The target is a YceI family protein from the Terrabacteria group. Its site is a stretch of strands and adjoining loops, where hydrophobic side chains lie among polar groups.

Target sequence: MSVEGIWDLSISTPIGRIKAVIDLRREGGVLTGLAHGAGEEVPLGDVVLDSDRLTWHQAITKPLRLNLAFDVTVEGDTMKGTSKAGRLPASKVTGERRAVRAAAER

The starting binder is a 64-residue helical minibinder: SERELVRELEELLRRVESGEISIHDPRVRARLKSVLRRIFQVAESLNIALMANYFYLYLEELEQ

Structure prediction before any mutation:
Amino acid sequence: MSVEGIWDLSISTPIGRIKAVIDLRREGGVLTGLAHGAGEEVPLGDVVLDSDRLTWHQAITKPLRLNLAFDVTVEGDTMKGTSKAGRLPASKVTGERRAVRAAAER
Amino acid sequence: SERELVRELEELLRRVESGEISIHDPRVRARLKSVLRRIFQVAESLNIALMANYFYLYLEELEQ
């Protein structure tokens, strides 16, 4: 299963919807990723693919320390799952892989 | 602006950390939630939007 590419994510929260772009890459058999927003790039931590289950972490250090765990199931060019900080209620995550980026990589 | 609102949040957090105001005061929580909601509305950074969401949820849990 291939998960590399540019993904448009939508995270549903009680106070609104968060849109994010993540770039998943594989280098030397190791999955890595970057999250994009407003000209910033933030590395994803511990990107692991086990069958169709994809997990990663994002650390926020300021103004508050938060460790976020993303846990999604990938099916083709879609992903669905959750984003969670500790024991707080999970936020629903959906994502779509960009076809234009995949074509350009050829 | 995102920068101005994040600075406002940081100032409130410094006052909580110093003991000047208490996170257990409903008025302090209401002020923090207001700033977080405004940050969320204007956030351009993914990490700031996620922070605003999950800190807001934390404050909600304290009220229960």
């Amino acid at each position: 299963m291939s998960v590399e590419g540019i993904w448009d994510l939508s995270i549903s929260t009680p106070i609104g919807r968060i849109k994010a772009v993540i770039d998943l890459r594989r280098e030397g058999g190791v999955l890595t990723g970057l999250a994009h927003g407003a000209g910033e790039e933030v590395p994803l931590g511990d990107v692991v693919l086990d069958s169709d289950r994809l997990t990663w972490h994002q650390a926020i250090t300021k103004p508050l320390r938060l460790n976020l765990a993303f846990d999604v199931t990938v099916e083709g060019d879609t992903m669905k799952g959750t984003s969670k900080a500790g024991r707080l209620p999970a936020s629903k995550v959906t994502g779509e892989r960009r076809a234009v980026r995949a074509a350009a990589e050829r | 602006s995102e920068r101005e609102l994040v600075r406002e949040l940081e100032e409130l957090l410094r006052r909580v950390e110093s003991g000047e105001i208490s996170i257990h005061d409903p008025r302090v929580r209401a002020r923090l939630k207001s700033v977080l909601r405004r940050i969320f509305q204007v956030a351009e950074s993914l990490n700031i939007a996620l922070m605003a969401n999950y800190f807001y949820l934390y404050l909600e849990e304290l009220e229960q």

The binder's third helix lies along the target strands, while its first helix meets the target loop at P63 and L64. All structures and mutational effects here come from computation, and none has been tested experimentally. Mutations are always in the binder, and each variant is built on and compared with the template, the best design so far.

What does Y54R do in the third helix?

Prediction: The modelled interface deteriorates. Y54 rests against target L68, K84 and A85 and hydrogen-bonds to target S83, S91 and the backbone of S83 and K84. Arginine cannot be placed reliably, but a flexible, charged chain probably substitutes poorly for a ring that combines packing with polar bonding. Y54 stays.

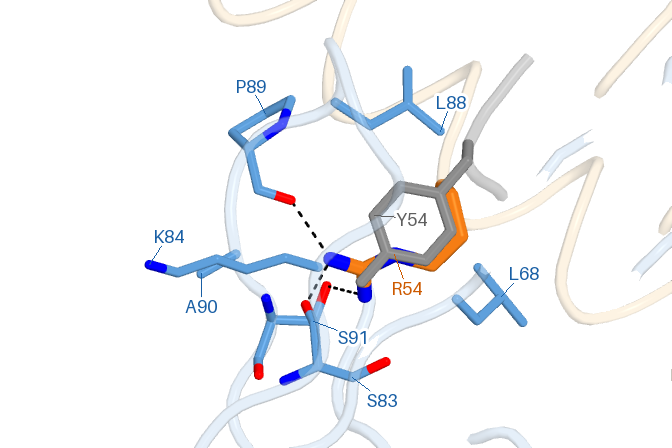
Y54R near target L68, S83, K84 and S91, with the old side chain gray, the new one orange and target residues blue. Throughout, dashed lines are the polar contacts of just the one model drawn; the text follows the consensus of the predictions, so the two can differ.

How does L46P/N47Q affect the start of that helix?

Prediction: Affinity increases greatly. P46 keeps leucine's contact with target A20 and adds G37. Where N47 lay against target I60, the longer Q47 reaches V42 and hydrogen-bonds to Q58 and the A59 backbone. Proline often suits a helix's first turn, though the gain cannot be assigned to either mutation alone. This variant becomes the template.

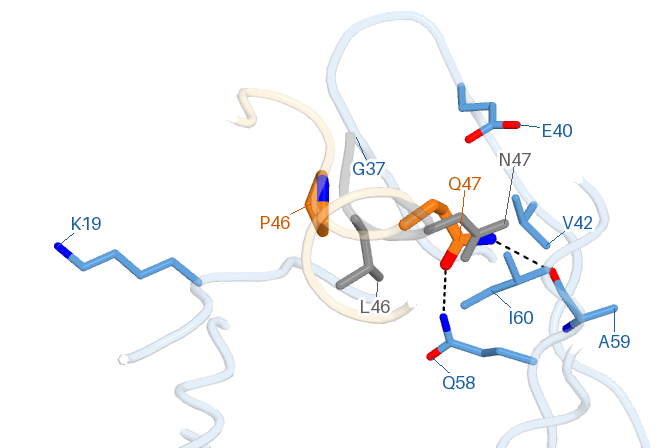
L46P/N47Q with target G37, V42, Q58, A59 and I60.

What follows from E61S, near the binder's C-terminus?

Prediction: The mutation is neutral. Glutamate touches target P89, whereas serine only grazes L88. Small contact shifts elsewhere leave the balance unchanged, suggesting that this edge position contributes little. The template is kept.

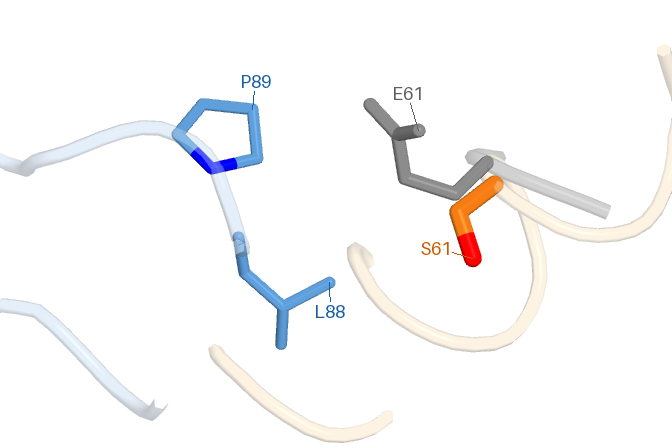
E61S beside target L88 and P89.

How does F40Y/N53D fare, spanning the second and third helices?

Prediction: This is a much poorer binder. In the template, F40 covers target I15 through I18, and N53 contacts target T13 and hydrogen-bonds to S91. Neither replacement has a dependable modelled position, so contacts cannot explain the loss or divide it between the added hydroxyl and the added charge. Both are dropped.

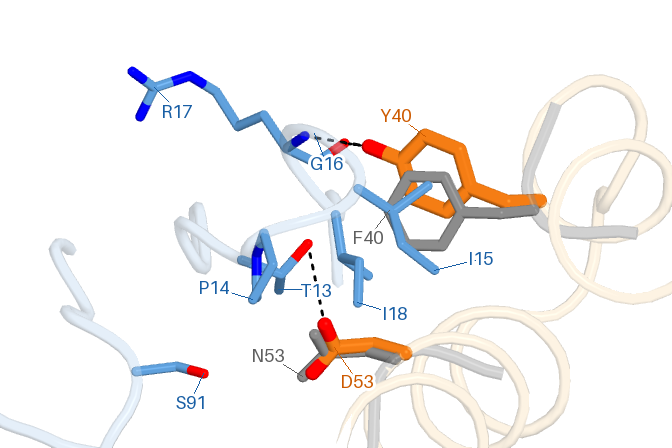
F40Y/N53D with target T13, I15 through I18, and S91.

What about M51L/Y58R, both in the third helix?

Prediction: Affinity decreases. M51 touches target I60, P63 and L66, while L51 exchanges L66 for L64. R58 retains tyrosine's contact with target L88. Despite added packing nearby, binder Q47 loses its hydrogen bonds and Y54 loses its bond to the target K84 backbone. Leucine's shorter reach may matter, but either mutation could be responsible. Neither is retained.

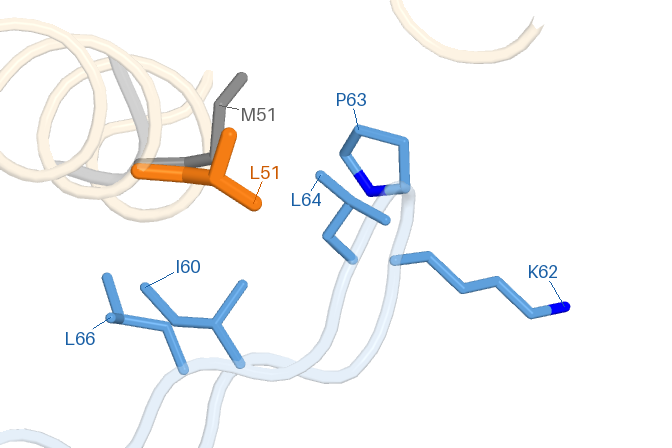
M51L among target I60, P63, L64 and L66.

What is the effect of L13M in the first helix?

Prediction: The modelled interface is about as good as before. Either hydrophobic side chain meets target L64. Binder Q47 loses its bond to the target A59 backbone, apparently at little cost. L13 remains.

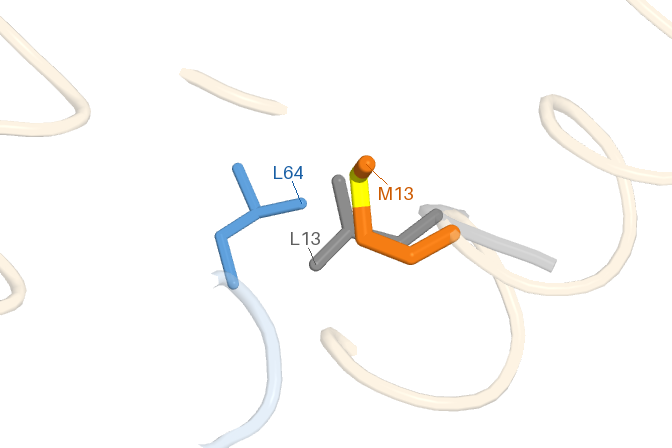
L13M next to target L64.

How does E44M/E61M affect the rim of the interface?

Prediction: Affinity is essentially unchanged. Position 44, in the loop before the third helix, only brushes target A38 with either residue. Position 61 shifts from target P89 to L88. These sites probably bury too little surface to reward methionine, and the template stands.

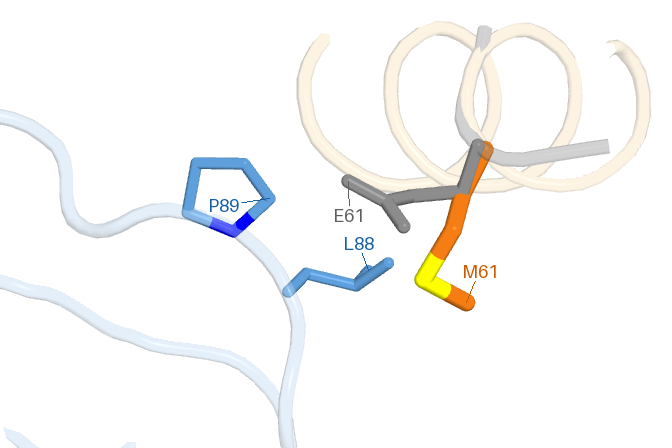
E61M beside target L88 and P89.

What happens with Y56W in the third helix?

Prediction: The exchange is neutral. Both rings lie against target I15, and the larger tryptophan finds no additional partner. Y56 is kept.

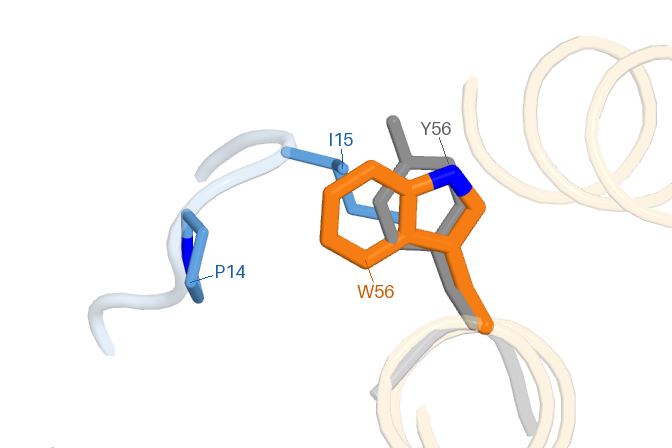
Y56W near target P14 and I15.

How does M51Q compare with the template?

Prediction: It is a poorer binder. Glutamine keeps target I60 and L66, gives up P63 and hydrogen-bonds to the backbone of K62 and L64. Binder Q47 loses its hydrogen bonds, and Y54 loses its bond to the target K84 backbone. The new bonds may not repay the cost of burying an amide in this hydrophobic patch. M51 stays.

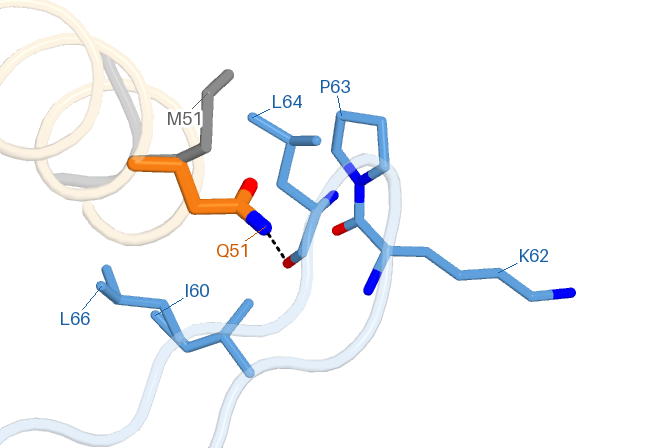
M51Q with target I60, K62, P63, L64 and L66.

What does F40Y do alone?

Prediction: The mutation is strongly deleterious. Tyrosine still contacts target I15 and G16 and gains a hydrogen bond to the R17 backbone, but loses phenylalanine's packing against R17 and I18. Space for a longer, polar-tipped ring may be limited here. F40Y, which is rejected, could thus account for the F40Y/N53D result, leaving N53D's own effect unknown.

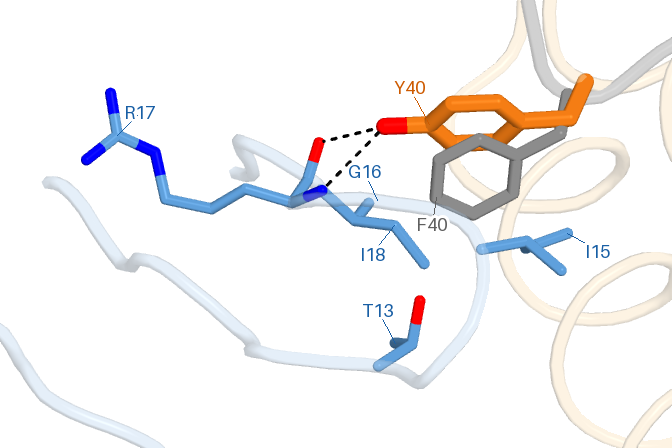
F40Y against target I15, G16, R17 and I18.

What comes of N53H?

Prediction: The modelled interface deteriorates. Histidine preserves asparagine's contact with target T13 and its bond to S91, and adds I18. However, binder Y54 loses its own bond to target S91, suggesting that the bulkier ring disturbs a shared polar network. N53 is retained.

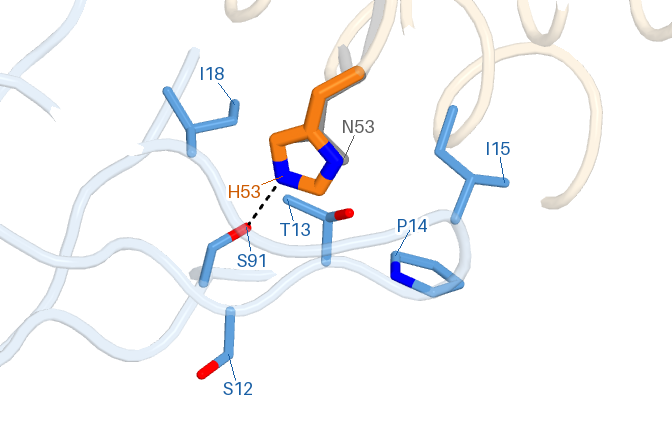
N53H among target T13, I18 and S91.

How does the third helix respond to L50V?

Prediction: Affinity falls sharply. Valine still touches target I18 and L68, as leucine does, and adds I60, while binder Q47 loses its hydrogen bonds. The contacts alone do not explain so large a drop. Valine, shorter and less suited to helices, may fill this hydrophobic space less well. L50 stays.

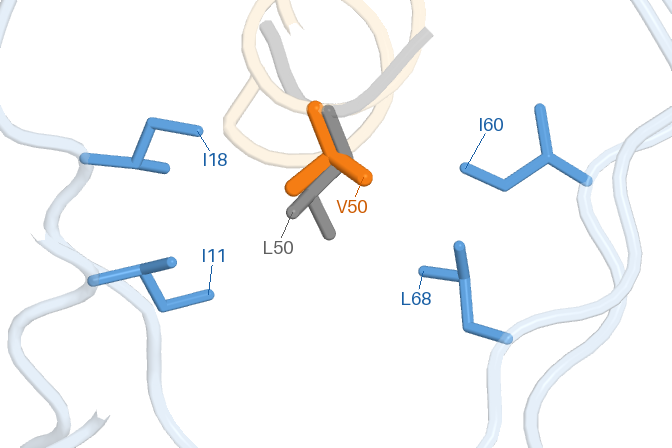
L50V with target I11, I18, I60 and L68.

What does S45N change in the loop before the third helix?

Prediction: The effect is neutral. Serine scarcely reaches target A38 and E40, whereas asparagine packs against A38 and hydrogen-bonds to E40. An exposed bond competes with water, which may explain the lack of gain. The template is unchanged.

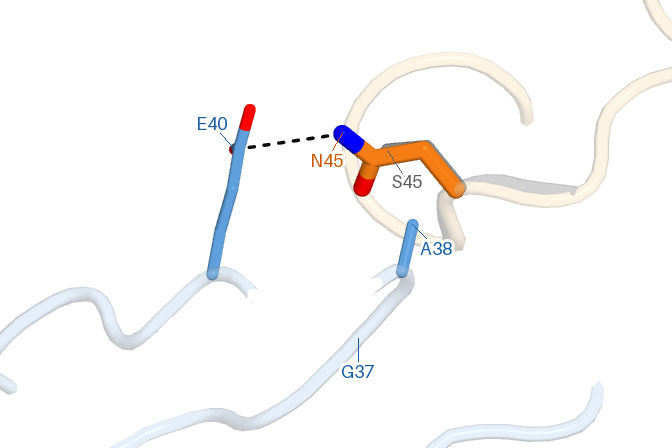
S45N beside target G37, A38 and E40.

How does F40V fare in the second helix?

Prediction: The mutation is beneficial. Valine keeps target I15 and G16 but releases R17 and I18. Meanwhile, binder R37 gains contact with target I15, and binder L50 with target I11. Together with the tyrosine result, this suggests that less bulk here lets neighbouring residues settle closer. F40V joins the template.

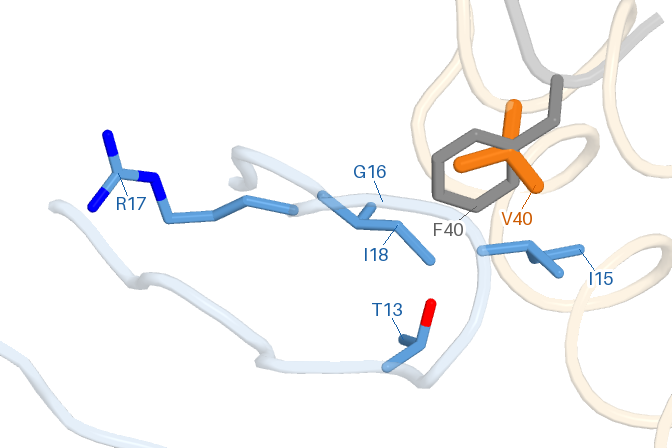
F40V near target I15, G16, R17 and I18.

What is the outcome of Q47R/L57P in the third helix?

Prediction: The modelled interface deteriorates severely. In this template's model, Q47 only skims target E40, V42, Q58 and I60, so its hydrogen bonds are not constant, while L57 rests on target P14. Neither new residue can be positioned with confidence. Proline this far into a helix could disrupt it, but arginine may also contribute. Both are discarded.

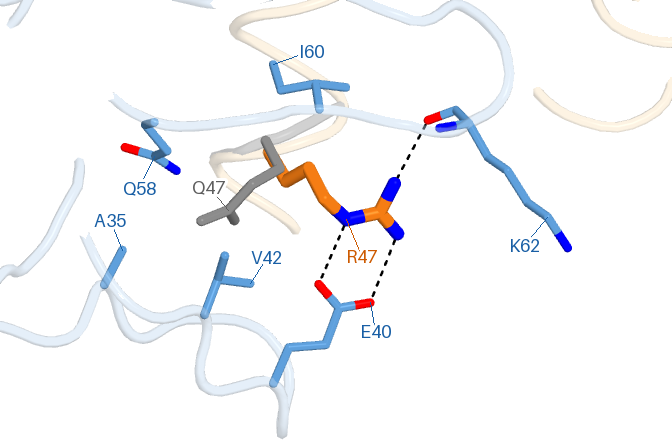
Q47R with target E40, V42, Q58 and I60.

What does M51F do?

Prediction: This is a better binder. Phenylalanine contacts target I60, P63, L64 and L66, as methionine does in this template. Binder E10 loses contact with target P63, and binder F55 with target L64. The gain therefore seems to come from fit: a broad, rigid, nonpolar ring may fill the patch better than methionine, leucine or glutamine. F51 enters the template.

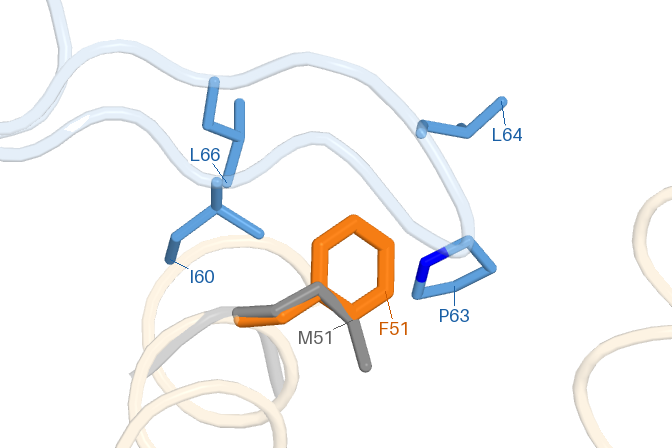
M51F among target I60, P63, L64 and L66.

What happens with Y54L?

Prediction: Affinity decreases greatly. Leucine touches target L66, L68 and A85, but forfeits tyrosine's packing against S83, K84 and L88 and all its hydrogen bonds. Binder Y58 also parts from target L88, and binder L13 from target L64, despite some new contacts elsewhere. With the arginine result, this suggests that the position needs both ring and polar tip. Y54 stays.

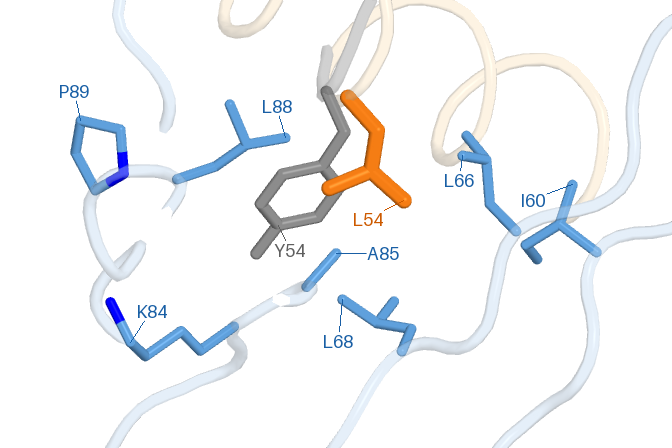
Y54L with target L66, L68, K84, A85 and L88.

The best design overall carries F40V/L46P/N47Q/M51F. It has a confidently modelled interface and is a far better predicted binder than the start.

Final sequence: SERELVRELEELLRRVESGEISIHDPRVRARLKSVLRRIVQVAESPQIALFANYFYLYLEELEQ

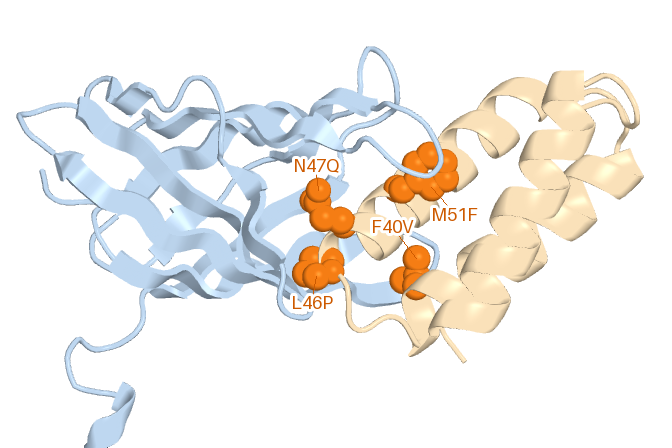
The final complex, with the target pale blue, the binder pale orange and side chains that differ from the start as orange spheres.

For this target, the predictions favor a third helix anchored by leucine at 50 against target I18 and L68, phenylalanine at 51 across target I60, P63, L64 and L66, and tyrosine at 54 bonded to target S83, K84 and S91. They also favor a compact amide at 53 near target S91, the P46/Q47 pair at the helix start, and a small hydrophobic residue at 40 against target I15 and G16. Binder positions 13, 44, 45, 56 and 61 tolerate the replacements tried without predicted gain. The models argue against tyrosine at 40, valine at 50, glutamine at 51, histidine at 53, and arginine or leucine at 54, as well as the pairs M51L/Y58R and Q47R/L57P.